# Substitutions in a Minibinder Against an ASCH Domain

A leucine on a helix of the target, a bacterial ASCH domain-containing protein, lay among nonpolar side chains bordered by charged ones. A 66-residue minibinder faced this patch with two helices. All structures and binding effects described here were computed, and none was measured in a laboratory.

Target sequence: MEDLFDEEPKNFIISIKPNYALKIIDGVKTVELRRRFPVDNIKGGKVIVYASSPIKEIIGYAIIESVEKLSVAKLWRKYNKEACVEKDFFNTYFEGVEEGYAVSLSHPVKLELPIDVKSLEKKYKISAPQSYCYASAKILKAIGV

Starting binder: QRQEARSAALQELRRILLAAFSSFAERENREEDENGDDDDEDDKANEFLYRIIYLLIRAADDAIRQ

The predicted pose of the binder on its target:
Amino acid sequence: MEDLFDEEPKNFIISIKPNYALKIIDGVKTVELRRRFPVDNIKGGKVIVYASSPIKEIIGYAIIESVEKLSVAKLWRKYNKEACVEKDFFNTYFEGVEEGYAVSLSHPVKLELPIDVKSLEKKYKISAPQSYCYASAKILKAIGV
Amino acid sequence: QRQEARSAALQELRRILLAAFSSFAERENREEDENGDDDDEDDKANEFLYRIIYLLIRAADDAIRQ
Repeated sequence: MEDLFDEEPKNFIISIKPNYALKIIDGVKTVELRRRFPVDNIKGGKVIVYASSPIKEIIGYAIIESVEKLSVAKLWRKYNKEACVEKDFFNTYFEGVEEGYAVSLSHPVKLELPIDVKSLEKKYKISAPQSYCYASAKILKAIGV
Repeated sequence: QRQEARSAALQELRRILLAAFSSFAERENREEDENGDDDDEDDKANEFLYRIIYLLIRAADDAIRQ
């Protein structure tokens, strides 16, 4: 069944605190750090950025260039500037784990009309993810991808 | 020339608003307390102000597009 491996890259919706979400779509934050993130079929996929409470909106997306699994110490050394994170927040986020994931992002696109969480739930039948979820074709079409 | 001055002013305004937004967001990150010691009044006021700054950023973005 090798012909079943004609796979498009996976697309995601990520939930992220609003200040970091804005930094992604402005192109300032080019790396997103996560405790868990998929590594299969992801290069070239889109990360749809959901700015969490109190904003609660999809505000844009970016393209995944790579995902690296690294020790927490290496994540900080290599990517703290590109991830635009403060040491205290980083240490709290990665407390209790020894490895995490650096998701490198490029080509950020800002939506002219953000999609609020009520529209997301009512019109697209998607709950805001706690961390991330796979993006459906419907939401991709709604943001013009 | 007038269009360029307007665009520069809007970009500077956006920069100031974004700095204010980041400052509020950093306060929220540090004081996020699941226990909710809970100043509902302070939380609502901070959320309201945060939303106002966000809306101003969106308005600046719209103006820059024009």

That leucine, target L22, met F21 on binder helix 1 and Y54 on binder helix 2. Each variant introduced substitutions into the current lead, initially the starting binder.

## Variant 1: E26D/Y54N/D61S

Binder E26 lay near the like-charged target E86, Y54 touched target L22 and I55 and hydrogen-bonded to E57, and D61 paired with target K110. In this variant, the substitutions left predicted binding about unchanged, and the current lead stayed. The binder adopted a different pose, in which a salt bridge from D26 to target K17 may have offset the contacts lost at 54 and 61.

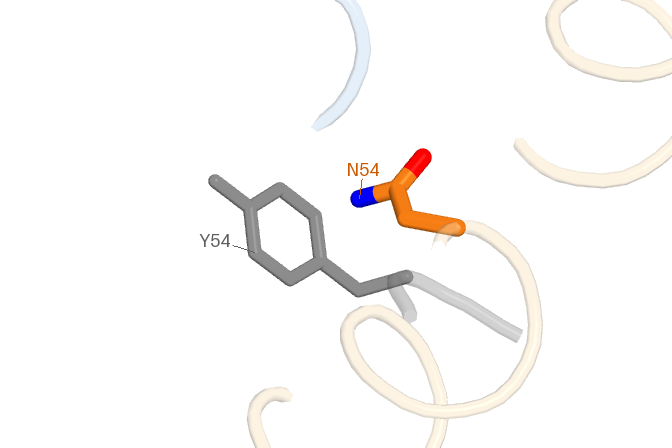
Y54N, with the old binder overlaid on the new pose: old side chain gray, new orange, and no target residue (blue elsewhere) near enough to draw. The close-ups each come from a single predicted structure, whose polar contacts are dashed; only those that persist from model to model count as bonds in the text.

## Variant 2: L13R/Y54F/R65A

Binder L13 had no lasting contact, Y54 met target L22, I55 and E57, and R65 grazed target K110 and E112. Following these substitutions, the binder was predicted to bind more weakly. It could not be placed reliably, leaving the cause unresolved.

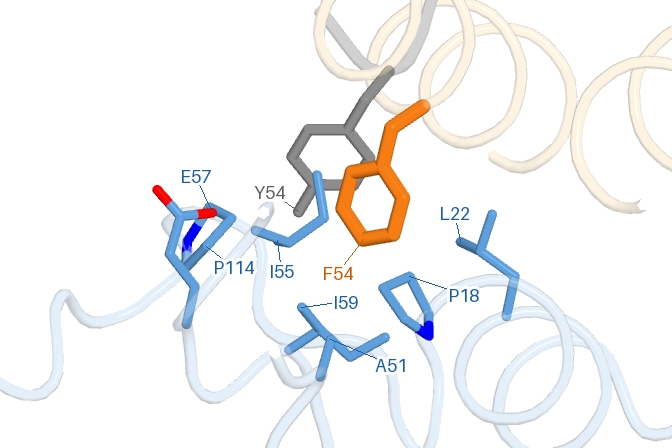
Y54F with target P18, L22, I55, E57 and I59.

## Variant 3: E32I/E47Q

E32, in the binder's loop, formed a salt bridge with target K17, while E47 rested against target P54. When both were replaced, the modelled complex was about as tight, and the variant was set aside. Neither new residue kept a contact, suggesting that the old interactions contributed little.

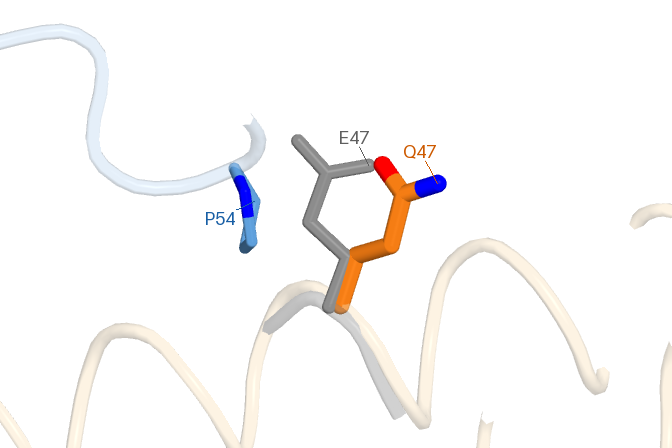
E47Q with target P54.

## Variant 4: A25H/R65M

Binder A25 sat against target N19, and R65 brushed target K110 and E112. The pair lowered predicted affinity and left the pose uncertain. Histidine may have crowded target N19, although its effect could not be separated from that of R65M.

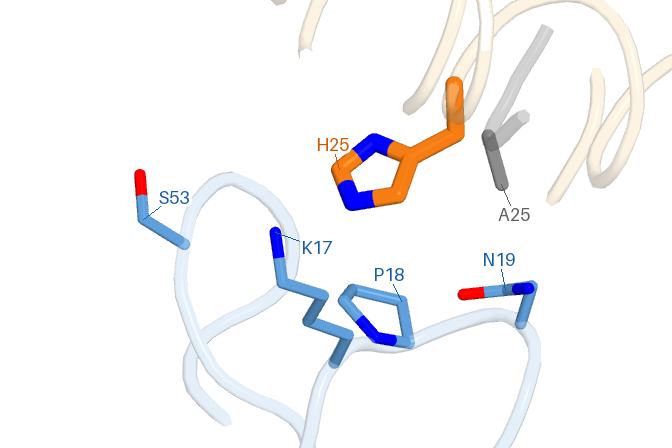
A25H with target K17, P18, N19 and S53.

## Variant 5: I57M/R58Y/D61Y

Binder I57 grazed target L22, and D61 paired with target K110. R58 touched target P114 and hydrogen-bonded to the backbone of L111 and E112. Following the three substitutions, computed binding was weaker. No dependable pose emerged; perhaps two bulky tyrosines could not replace the polar interactions of the charged residues.

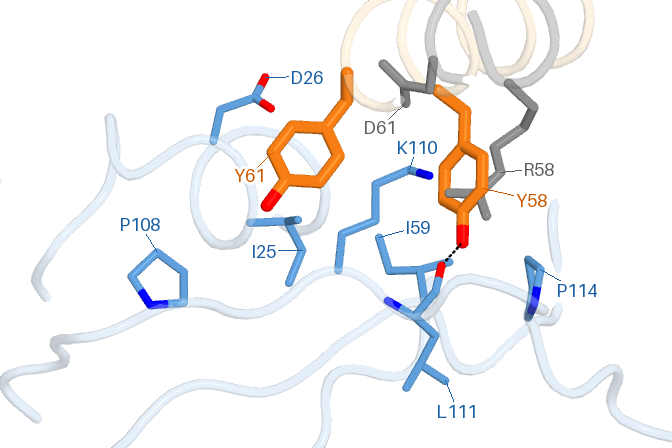
R58Y/D61Y with target D26, K110, L111 and P114.

## Variant 6: E26L/D61E

Binder E26 faced target E86, and D61 formed a salt bridge with target K110. When E26L/D61E was introduced, the predicted complex was weaker. Glutamate preserved the charge at 61 on a longer side chain, but without a reliable pose the contacts offered no explanation.

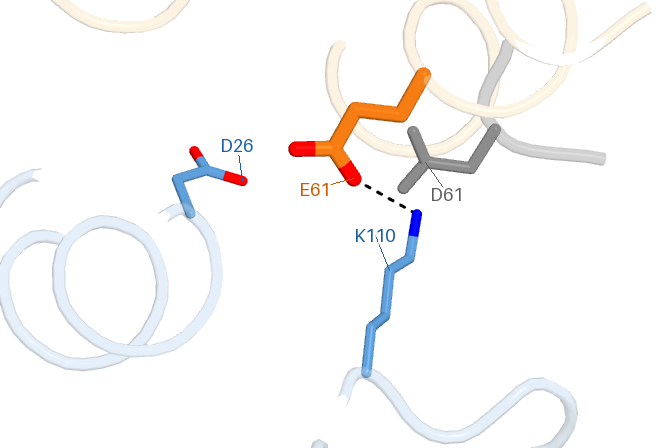
D61E with target D26 and K110.

## Variant 7: E26R/N29E

Binder E26 lay near target E86, and N29 leaned on target K17. These substitutions rendered the binder neither more nor less sticky in the prediction and were not kept. E29 formed a salt bridge with target K17, and R26 grazed target E86. The cost of removing water from these charges may have cancelled their attraction.

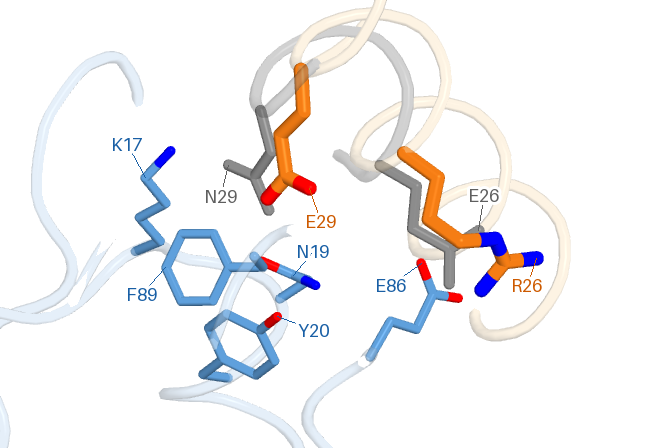
E26R/N29E with target K17, N19, E86 and F89.

## Variant 8: L18M/F21I

Binder L18 only skimmed target L22 and D26, whereas F21 covered target P18, N19, L22 and I55. Following L18M/F21I, the binder was predicted to bind more strongly and became the current lead. Both new residues settled against target L22. Although I21 touched less than the ring had, a smaller residue beside a flexible methionine may have seated the helix better.

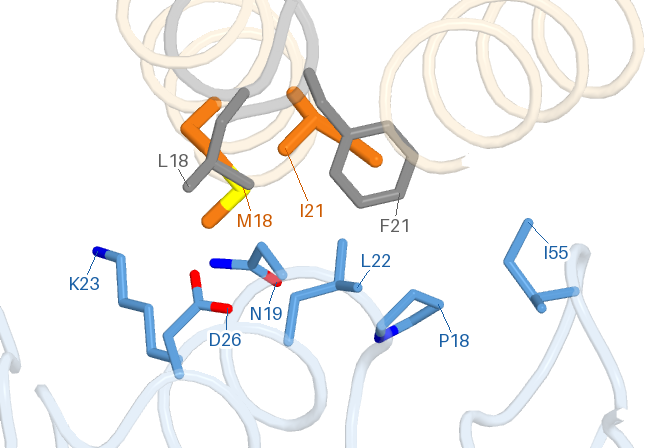
L18M/F21I with target P18, N19, L22, K23, D26 and I55.

## Variant 9: S22D/E26R/K44R

Binder S22 lightly touched target N19 and K23, E26 still faced target E86, and K44 had no regular partner. With the substitutions introduced, the modelled complex was tighter, and all three were carried forward. D22 hydrogen-bonded to target N19 and formed a salt bridge with K23, R26 grazed target E86, and R44 remained free. The aspartate's bonds and relief of repulsion at 26 plausibly helped, though neither was tested alone.

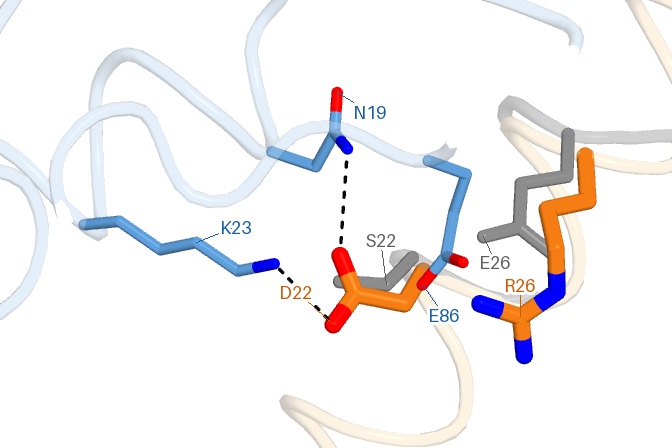
S22D/E26R with target N19, K23 and E86.

## Variant 10: A25Y/I57T

Binder A25 lay against target N19, and I57 just reached target L22. This pair rendered the binder far less sticky in the prediction, with no trustworthy pose. Tyrosine may have been too large for its place, threonine too polar beside leucine, or both.

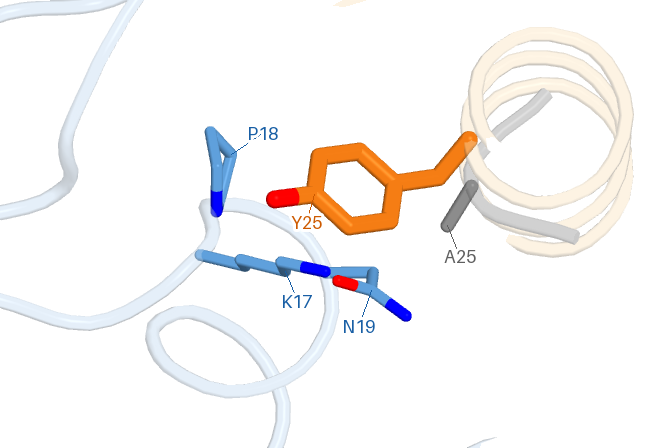
A25Y with target K17, P18 and N19.

## Variant 11: I21L/N29Y/R65D

In the current lead, I21 touched target N19, N29 touched target F89, and R65 sat near the like-charged target K110. Following the substitutions, predicted binding was about as strong as before, so they were dropped. L21 retained its contact, Y29 had none, and D65 grazed target K110. Added packing by binder M18 and I57 may have balanced hydrogen bonds lost by R51 and Y54.

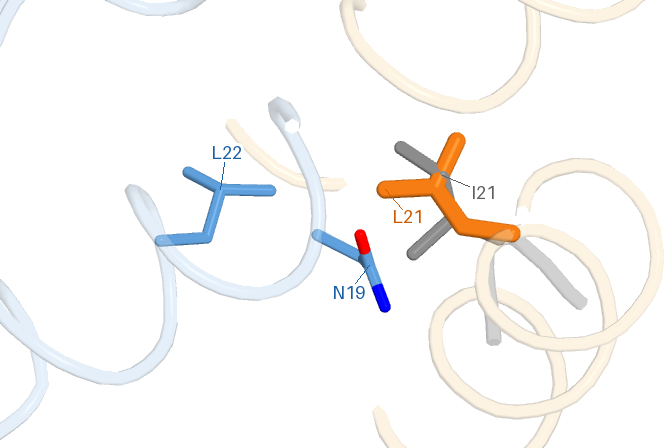
I21L with target N19 and L22.

## Variant 12: Y54F

Binder Y54 rested on target L22 and I55 and hydrogen-bonded to E57. When Y54F alone was introduced, the computed complex was tighter, giving a new current lead. F54 contacted target P18, L22, I55 and I59, while target E57 gained a salt bridge with binder R58. Removing the hydroxyl probably let the ring fit the nonpolar patch better. The loss in variant 2 therefore likely reflected the accompanying substitutions or the earlier background.

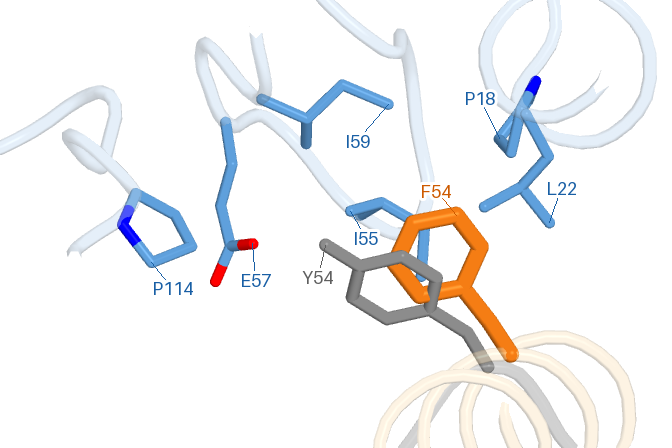
Y54F with target P18, L22, I55, E57, I59 and P114.

## Variant 13: R51V/I57L

Binder R51 lay along target I55, and I57 against target L22. Together the substitutions reduced predicted affinity. V51 touched target P54 instead, and L57 still met target L22. Since packing persisted, the contacts did not clearly explain the loss; side-chain reach or shape may have mattered.

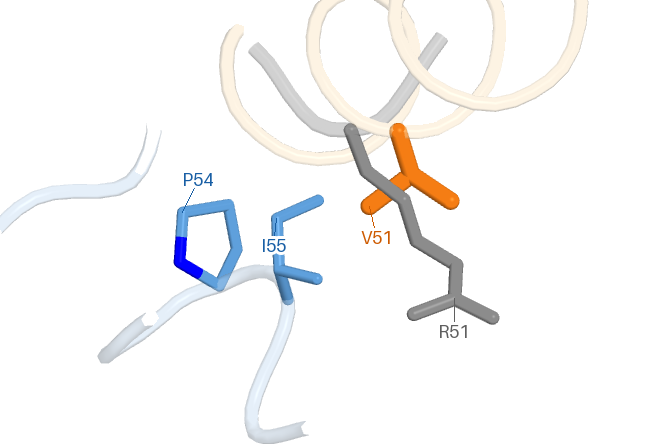
R51V with target P54 and I55.

## Variant 14: D22Y/R65D

Binder D22 bonded to target N19 and K23, and R65 lay near target K110. Following D22Y/R65D, the binder was expected to bind far more weakly, and its placement became uncertain. Because R65D had been tolerated in variant 11, exchanging the aspartate's polar bonds for a bulky ring was the likelier cause.

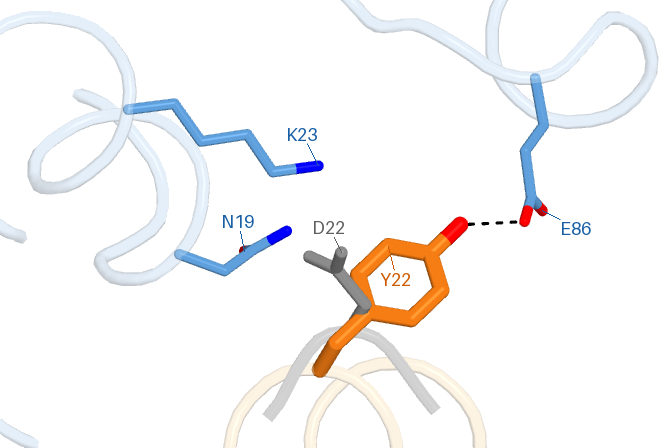
D22Y with target N19, K23 and E86.

## Variant 15: A19V/E47R

Binder A19 made no persistent contact, and E47 rested on target P54. When both were replaced, the predicted complex was tighter, and this variant became the current lead. V19 stayed off the target and R47 merely brushed target S53 and P54. However, binder R51 gained packing against target P54, and R65 a salt bridge with target E112, so the benefit may have been indirect.

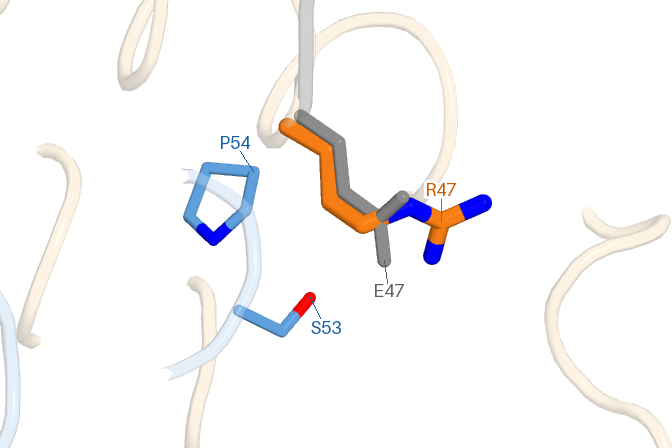
E47R with target S53 and P54.

## Variant 16: D33Q/L55H

Neither D33 in the binder's loop nor L55 on helix 2 consistently touched the target. Replacing them rendered the modelled binder less sticky. Q33 grazed target T92, and H55 grazed target E57. The salt bridges from binder R58 and D61 to target E57 and K110 disappeared, which may have outweighed contacts gained elsewhere.

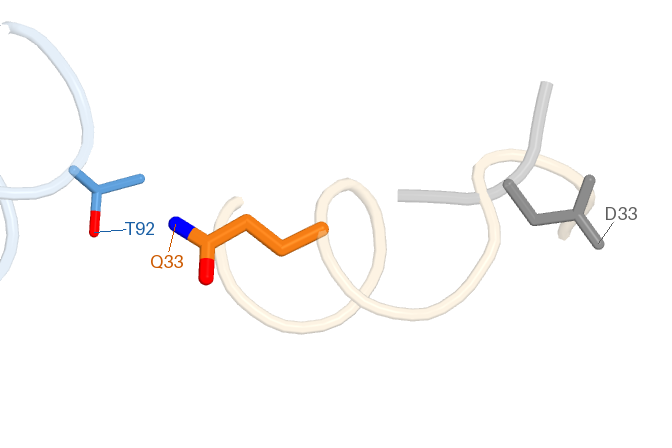
D33Q with target T92, the old binder overlaid on the new pose.

## Variant 17: A25N/I57V

Binder A25 touched target N19 and made a backbone hydrogen bond with K17, while I57 met target L22. Following A25N/I57V, predicted binding was far weaker. N25 hydrogen-bonded to target N19 and V57 kept its contact, but binder Y50 lost its hydrogen bond to target N19, and R65 its bridge to target E112. Asparagine may have displaced Y50, though the shorter valine could also have contributed.

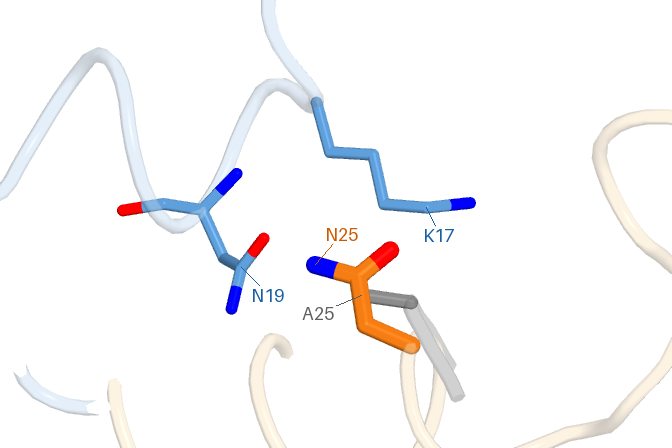
A25N with target K17 and N19.

## The Final Design

Variant 15 was the best overall, carrying L18M/A19V/F21I/S22D/E26R/K44R/E47R/Y54F. It was predicted to bind far better than the starting binder, through a confidently modelled interface.

Final binder: QRQEARSAALQELRRILMVAIDSFARRENREEDENGDDDDEDDRANRFLYRIIFLLIRAADDAIRQ

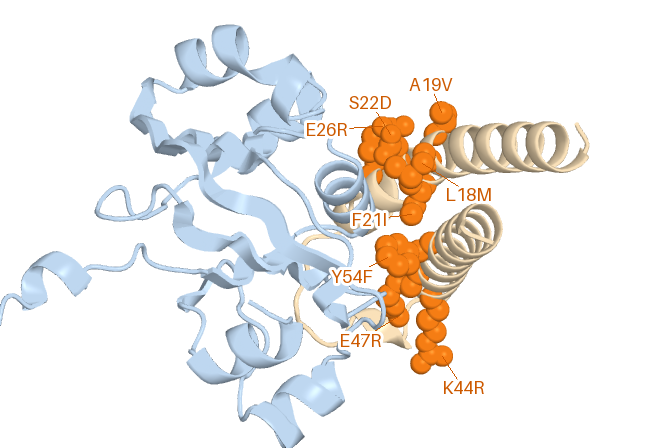
The final complex, with the target pale blue, the binder pale orange and substituted side chains as orange spheres.

## What the Target Wants

The predictions favored a nonpolar center, with binder M18, F54 and I57 around target L22, flanked by Y50 and R51 against target P54 and by I21 against target N19. Only the preference for phenylalanine over tyrosine at 54 was isolated by a single substitution.

Around that center, they favored complementary charges: binder D22 and D61 opposite target K23 and K110, and binder R14, R26, R58 and R65 opposite target D26, E86, E57 and E112, respectively. An added salt bridge did not always improve predicted binding.

They disfavored tyrosine in place of the charged binder residues at 22, 58 and 61, and every variant that enlarged A25 or replaced I57. Those substitutions always came with others, but the cautious choice was to retain the charges, alanine at 25 and isoleucine at 57.